The target is the molybdopterin synthase sulfur carrier subunit from Actinomycetes.

Target sequence: MGQTSVQQDGVQVTVRYFAAARAAAGAEAETVVVRPGTTVAELVERLSVRGSQLAAVLGRCSYLCDGVAVRDETAPLRTGNTIDVLPPFAGG

Starting nanobody, numbered sequentially along the chain: EVQLVESGGGLVQPGRSLTLSCAASGFTVSSYLMGWYRQAPGKQRELVAAIDGGQTPYADSVKGRFTISRDNAKNSIYLQMNSLRPEDTALYYCAALGADDGEEYWGQGTQVTVSS

The two are predicted to dock like this:
């Protein structure tokens, strides 16, 4: 039951979907492997390719990375990150 | 018809605890993303904690100190705030977001002030 690869280049993150994003994704969470250097923006883009309903919802969501609001979507992901996909609140 | 009523805010010293409560009517809390948001003067409203199905996301700044919980029998959510710091000072809002994009409800907010 060992690792199948000698050199592991993938970055493994967990994506958690909430409210309308959960309905559109059809899951509460999933594990995604991306190449090193992948940003939150690039991850969202890849998830959006999976379907038009999910793409529409993701375009309006905000994101947390390990509980920190994602304001700079160019920062790279790291293995073990949890990305929370939260539909926006319009605010008052 | 939908209402969210927050309670439990107040003035407390650093290091102390508070429990915020939010009683909901007009919908079932277990069917919605329920959350606590806060806004300090001059800052944007930010997520503190949420509960949706089996998941409870927390803002990094409150992890380990705050706990969100849900009581389905009382149709309420709570925020247990321990080890309060001055930077936790804010107006705290209870919010509900449904699966429908247009479904969003807010309470009036309850003030939490942490000061010596």
């Amino acid at each position: 039951m060992g690792q199948t690869s000698v050199q592991q280049d993938g970055v493994q993150v967990t994506v958690r979907y909430f409210a309308a994003a959960r309905a559109a994704a059809g899951a509460e969470a999933e594990t995604v492997v991306v190449r090193p250097g992948t940003t939150v923006a690039e991850l969202v883009e890849r998830l959006s390719v999976r379907g038009s309903q999910l793409a529409a919802v993701l375009g309006r969501c905000s994101y947390l990375c390990d509980g920190v609001a994602v304001r700079d979507e160019t920062a790279p992901l790291r293995t073990g990150n949890t990305i929370d996909v939260l539909p926006p609140f319009a605010g008052g | 018809e939908v209402q969210l009523v927050e309670s439990g805010g107040g003035l407390v010293q650093p290091g102390r605890s508070l429990t915020l409560s939010c009683a909901a009517s007009g919908f079932t809390v277990s069917s919605y993303l329920m959350g606590w948001y806060r806004q300090a003067p001059g800052k944007q409203r930010e997520l503190v904690a949420a509960i949706d199905g089996g998941q409870t996301p927390y803002a990094d700044s409150v992890k380990g100190r705050f706990t969100i919980s849900r009581d389905n029998a009382k149709n309420s959510i709570y925020l247990q705030m321990n080890s309060l710091r001055p930077e936790d000072t804010a107006l705290y809002y209870c919010a509900a977001l449904g699966a429908d994009d247009g479904e969003e409800y807010w309470g009036q907010g309850t003030q939490v002030t942490v000061s010596s």

All structures here are computed, and every verdict on binding is a prediction from a modeled interface score, not a measurement.

## Candidate 1: position 52

Problem: The starting nanobody is the first template, the running best on which edits are made. What does D to Y at position 52, in its CDR2 loop, do?

Solution: Predicted affinity falls, so the edit is dropped. Binder D52 rests against target F18, hydrogen-bonds to the backbone of target A19 and forms a salt bridge with target R22. The tyrosine version cannot be placed reliably, so lost charge and added bulk are only inferred causes.

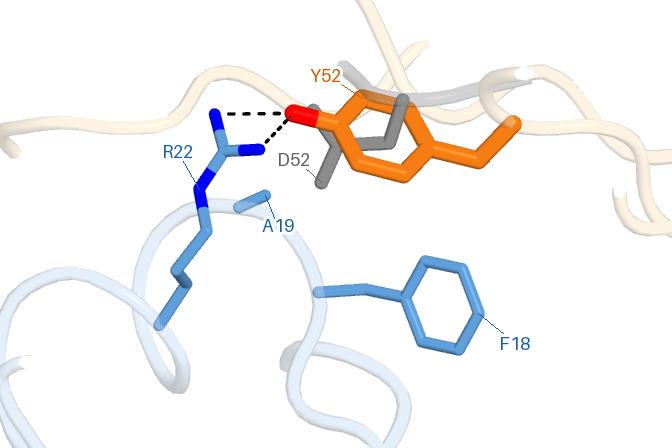
D to Y at position 52 beside target F18, A19 and R22, with the old side chain gray, the new one orange and target residues blue. Here and below, any dashes link polar atoms that lie close in one sampled model; the text goes by what most predictions agree on, which may be fewer bonds.

## Candidate 2: position 52

Problem: How does D to M at position 52 compare with the template?

Solution: It is inferior by the score, and binder D52 stays. No trustworthy structure emerges. Methionine is flexible but uncharged, which suggests that flexibility cannot replace the pairing with target R22.

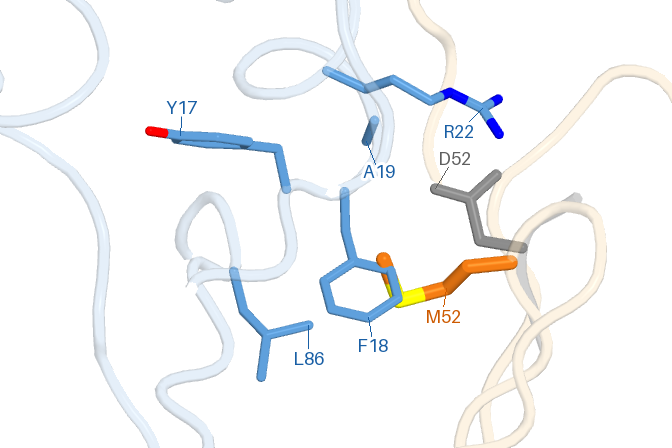
D to M at position 52, overlaid on the template's pose near target F18, A19 and R22.

## Candidate 3: position 58

Problem: What follows from Y to F at position 58, in CDR2?

Solution: Predicted binding is essentially unchanged, and the template keeps Y58. Either ring only grazes target L64 and G67, so the hydroxyl probably contributes little to the interface.

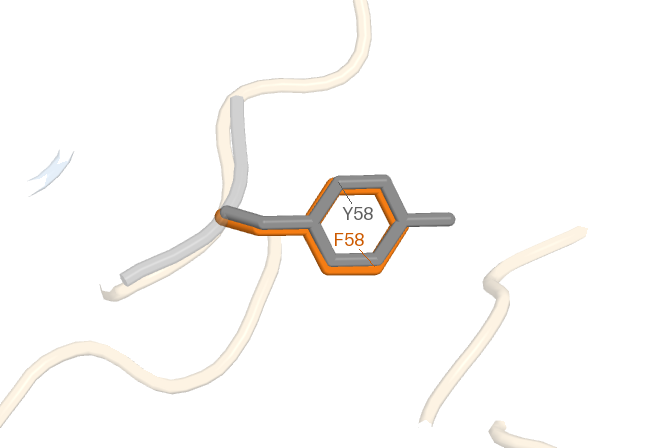
Y to F at position 58, with no target residue near enough to draw.

## Candidate 4: position 52

Problem: What happens with D to E at position 52?

Solution: Predicted affinity rises, and E52 joins the template. Glutamate keeps the hydrogen bond to the target A19 backbone and the salt bridge with target R22, and now lies against R22 instead of target F18. Binder L33 loses its contact with target F89. The extra methylene may let the same charge meet the arginine more comfortably.

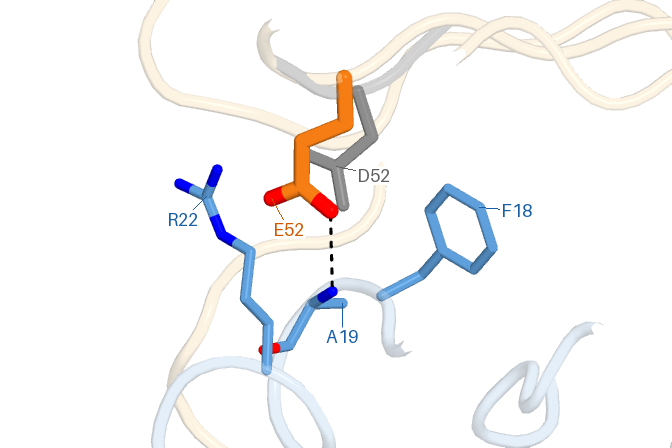
D to E at position 52, with target F18, A19 and R22.

## Candidate 5: position 99

Problem: How does A to Y at position 99, in CDR3, fare?

Solution: The edit is predicted to diminish binding and is discarded. Alanine skims target A19, A20 and A23, whereas tyrosine presses on target A19 and hydrogen-bonds to target R22. These added contacts do not explain the decline.

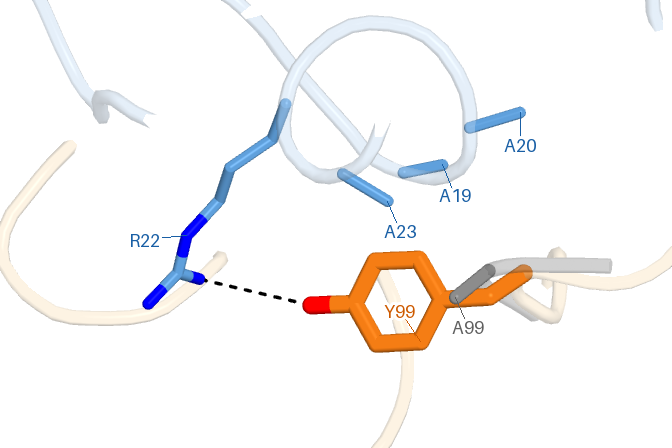
A to Y at position 99, with target A19, A20, R22 and A23.

## Candidate 6: position 52

Problem: What does E to W at position 52 do?

Solution: Predicted affinity falls sharply, so binder E52 remains. The complex cannot be modeled with confidence. Like tyrosine and methionine, tryptophan offers target R22 no negative charge, and its large ring may also crowd the site.

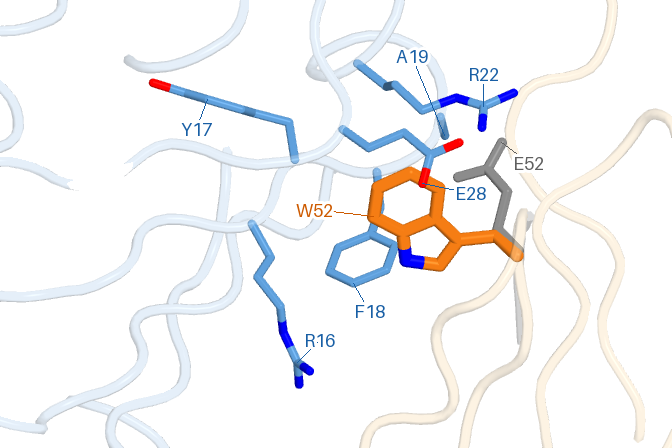
E to W at position 52, overlaid on the template's pose near target F18, A19 and R22.

## Candidate 7: position 57

Problem: What comes of P to A at position 57, in CDR2?

Solution: Predicted binding is reduced, and the proline is retained. Binder P57 sits against target F18, while alanine only brushes target R16, F18 and D84. Target R16 trades its hydrogen bond with binder Q55 for one with the binder T56 backbone, and binder L33 regains target F89. These shifts apparently fail to replace the fit of proline against an aromatic ring.

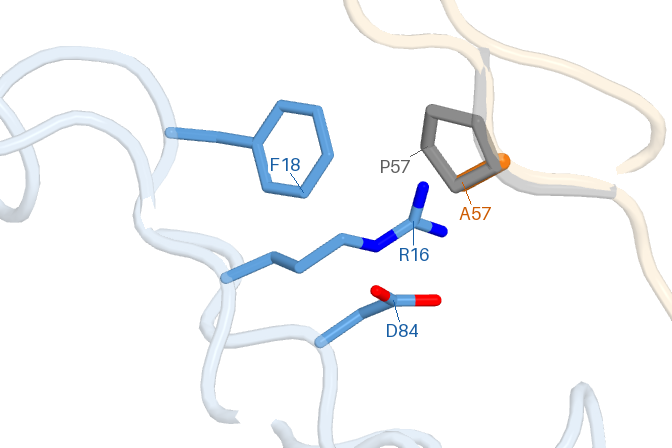
P to A at position 57, with target R16, F18 and D84.

## Candidate 8: position 99

Problem: What is the effect of A to S at position 99?

Solution: Predicted affinity holds about level, and the template keeps A99. Serine, like alanine, makes only glancing contact with target A19, A20 and A23. A small side chain seems to be tolerated here, with or without a hydroxyl.

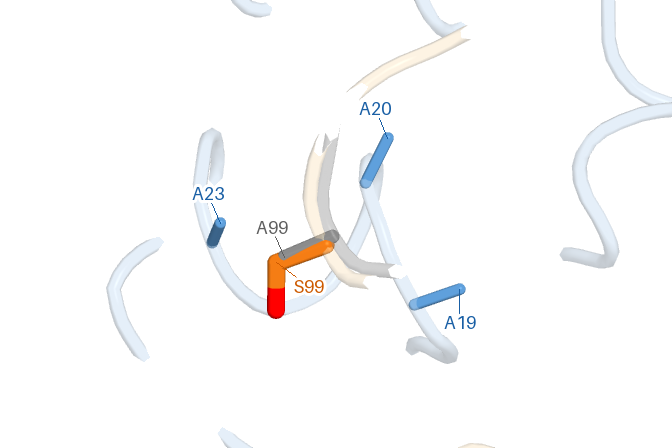
A to S at position 99, with target A19, A20 and A23.

## Candidate 9: positions 55, 100 and 101

Problem: How do Q to M at position 55, D to Y at position 100 and D to T at position 101 fare together?

Solution: The candidate is inferior by the score, and none of its edits is kept. In CDR2, M55 touches target R16, F18 and E28 but lacks glutamine's hydrogen bond to R16. In CDR3, Y100 newly reaches target A23 and A99 settles against target A19, while T101 gives up the salt bridge with target R60. The polar losses may outweigh the new packing, though no single edit can be blamed.

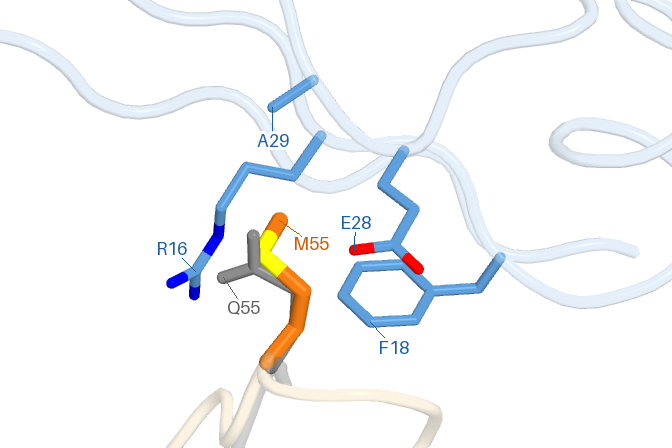
Q to M at position 55, with target R16, F18, E28 and A29.

## Candidate 10: positions 33, 52 and 95

Problem: What results from L to Y at position 33, E to L at position 52 and A to Y at position 95?

Solution: Predicted binding is greatly reduced, and the template stands. There, L33 in CDR1 meets target F18 and A19, and A95 in CDR3 meets target F89. The candidate has no dependable placement. Two tyrosines might crowd these contacts, and leucine cannot form a salt bridge with target R22, but the effects are not separated.

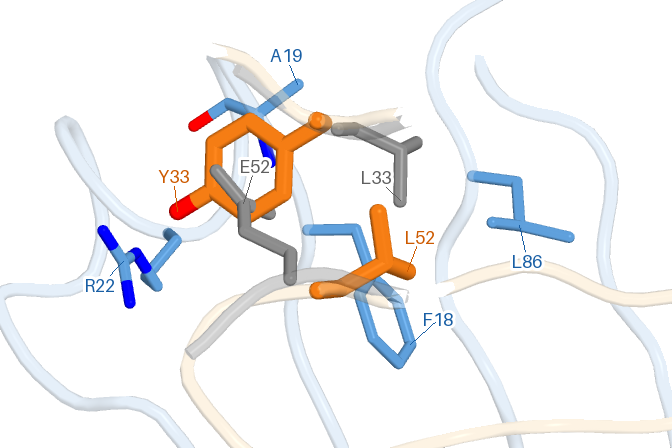
L to Y at position 33 and E to L at position 52, overlaid on the template's pose near target F18, A19, R22 and L86.

## Candidate 11: positions 52, 55 and 104

Problem: What about E to Y at position 52, Q to D at position 55 and E to Q at position 104?

Solution: The trio is far inferior by the score and is set aside. Its structure is uncertain. In the template, E52 pairs with target R22, Q55 hydrogen-bonds to target R16, and E104 in CDR3 bonds to the backbone of target A90 and G91. Losing the acid at position 52 fits the earlier declines, although the other edits may contribute.

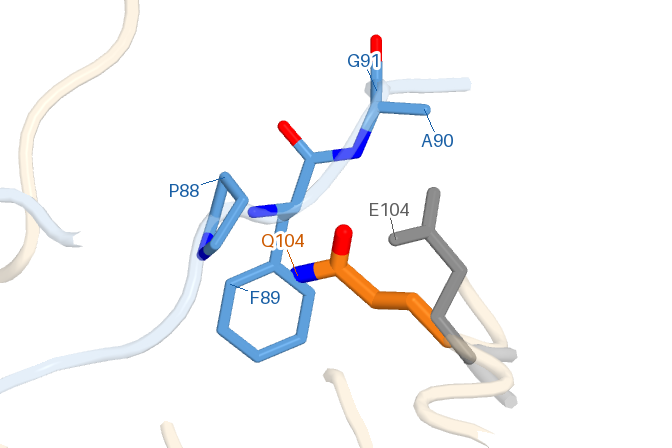
E to Q at position 104, overlaid on the template's pose near target F89, A90 and G91.

## Candidate 12: position 98

Problem: What does G to D at position 98, in CDR3, change?

Solution: Predicted affinity falls, so glycine stays. Binder G98 lightly touches target A19 and A20, while aspartate finds no lasting partner. Binder A99 gains contact with target A19, but binder D101 loses its salt bridge with target R60. Adding a side chain may reshape the loop.

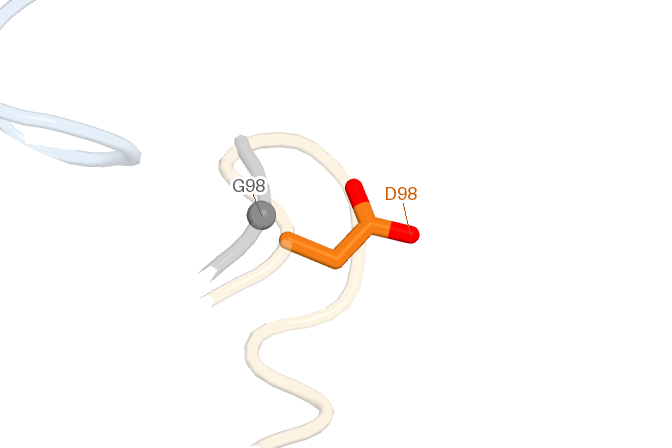
G to D at position 98, with no target residue near enough to draw.

## Candidate 13: position 57

Problem: How does P to Y at position 57 perform?

Solution: It is predicted to diminish binding severely and is not adopted. The modeling gives no reliable arrangement. The space beside target F18 that holds proline may be too tight for tyrosine.

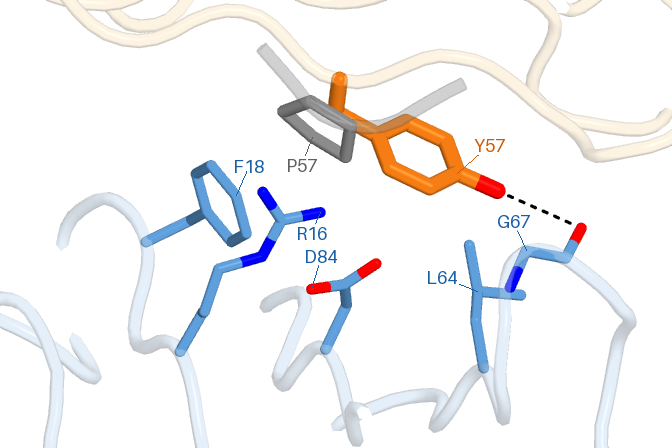
P to Y at position 57, with target R16, F18, L64, G67 and D84.

## Candidate 14: position 57

Problem: What happens with P to H at position 57?

Solution: Predicted affinity falls steeply, and binder P57 stays. The binding geometry is again unresolved. With alanine, tyrosine and histidine all inferior, proline's compact shape and backbone restraint may both matter.

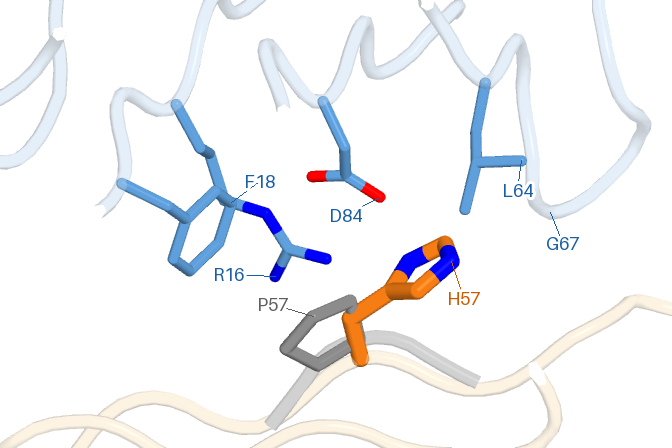
P to H at position 57, overlaid on the template's pose near target R16, F18 and D84.

## Candidate 15: positions 97, 99 and 104

Problem: What follows from L to W at position 97, A to M at position 99 and E to K at position 104, all in CDR3?

Solution: Predicted binding is much reduced, and all three are dropped. In the template, L97 nestles against target A19, P87 and F89, and E104 lies along target F89 and A90. No credible complex emerges for the candidate, so added bulk and reversed charge are only possible causes.

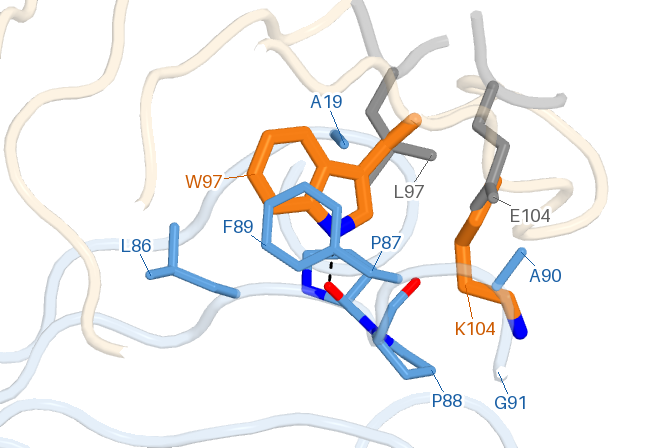
L to W at position 97 and E to K at position 104, with target A19, P87, F89 and A90.

## Candidate 16: position 59

Problem: How does A to Y at position 59, in CDR2, compare?

Solution: It is inferior by the score, leaving the template as it was. Alanine hardly reaches target G67, whereas tyrosine leans on target A69 and hydrogen-bonds to target R71. The contacts alone do not account for this result.

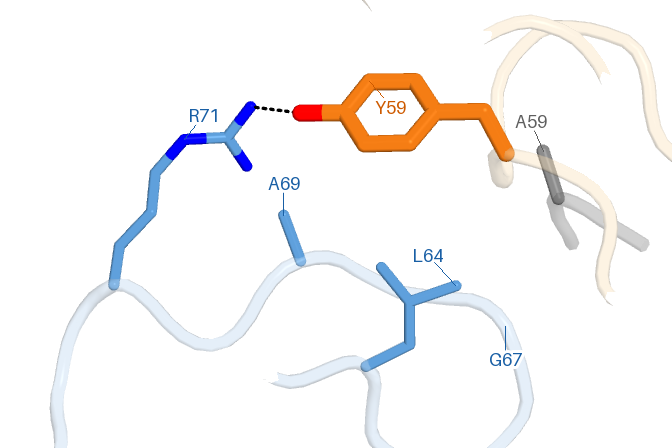
A to Y at position 59, with target L64, G67, A69 and R71.

## Candidate 17: positions 55, 97 and 103

Problem: What comes of Q to L at position 55, L to N at position 97 and E to D at position 103?

Solution: Together they are predicted to boost binding greatly, and all three enter the template. Binder L55 lies against target R16 and F18 without glutamine's hydrogen bond. Binder N97 keeps target P87 but releases target A19 and F89, and position 103 in CDR3 has no stable contact before or after.

Elsewhere, binder L33 gains target P87, framework L47 gains target L64 and F89, and binder E104 loses its hold on target F89 and A90. The nanobody may settle into better hydrophobic packing, but no edit can be credited alone.

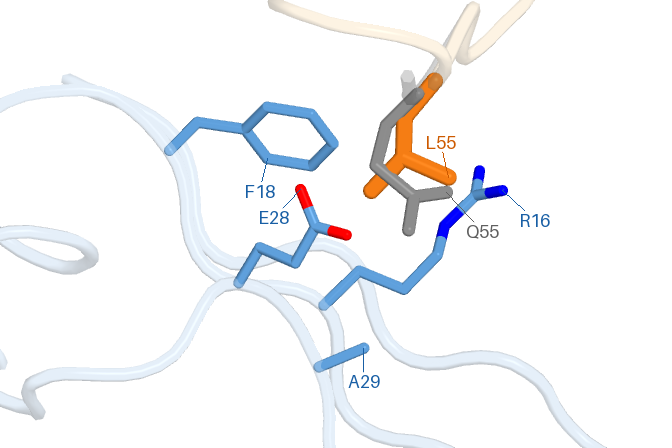
Q to L at position 55, with target R16, F18, E28 and A29.

## The resulting design

Candidate 17 is the best overall, far superior to the start by the score, with a confidently modeled interface. It carries E52, L55, N97 and D103.

Final sequence: EVQLVESGGGLVQPGRSLTLSCAASGFTVSSYLMGWYRQAPGKQRELVAAIEGGLTPYADSVKGRFTISRDNAKNSIYLQMNSLRPEDTALYYCAANGADDGDEYWGQGTQVTVSS

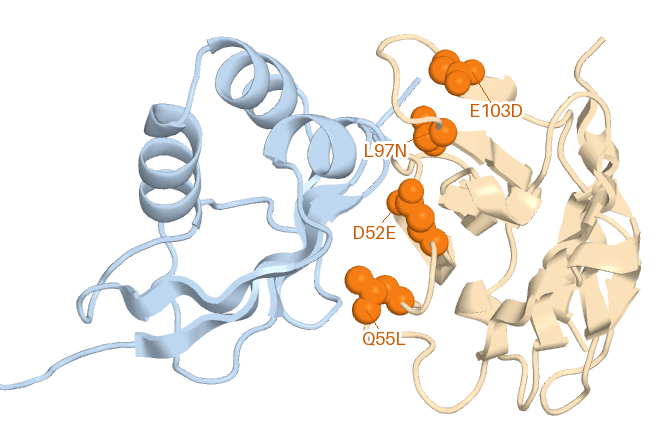
The final complex, with the target pale blue, the binder pale orange and side chains that differ from the start as orange spheres.

## What does this target want from a binder?

The predictions favor nonpolar packing supported by two acids. Binder L33, L55 and P57 gather around target F18, framework Y37 and L47 cover target F89, and binder L33 and N97 meet target P87. An acid at binder position 52, preferably glutamate, pairs with target R22, while binder D101 pairs with target R60. Binder D60, K63 and G98 add hydrogen bonds to the target backbone at G67, D66 and A20, respectively.

In the binder, the predictions also favor proline at 57, glycine at 98, small side chains at 59 and 99, and L55, N97 and D103 as a set. They disfavor uncharged replacements at 52, aspartate at 98 and aromatic rings at 57, 59 or 99, even where a ring adds contacts.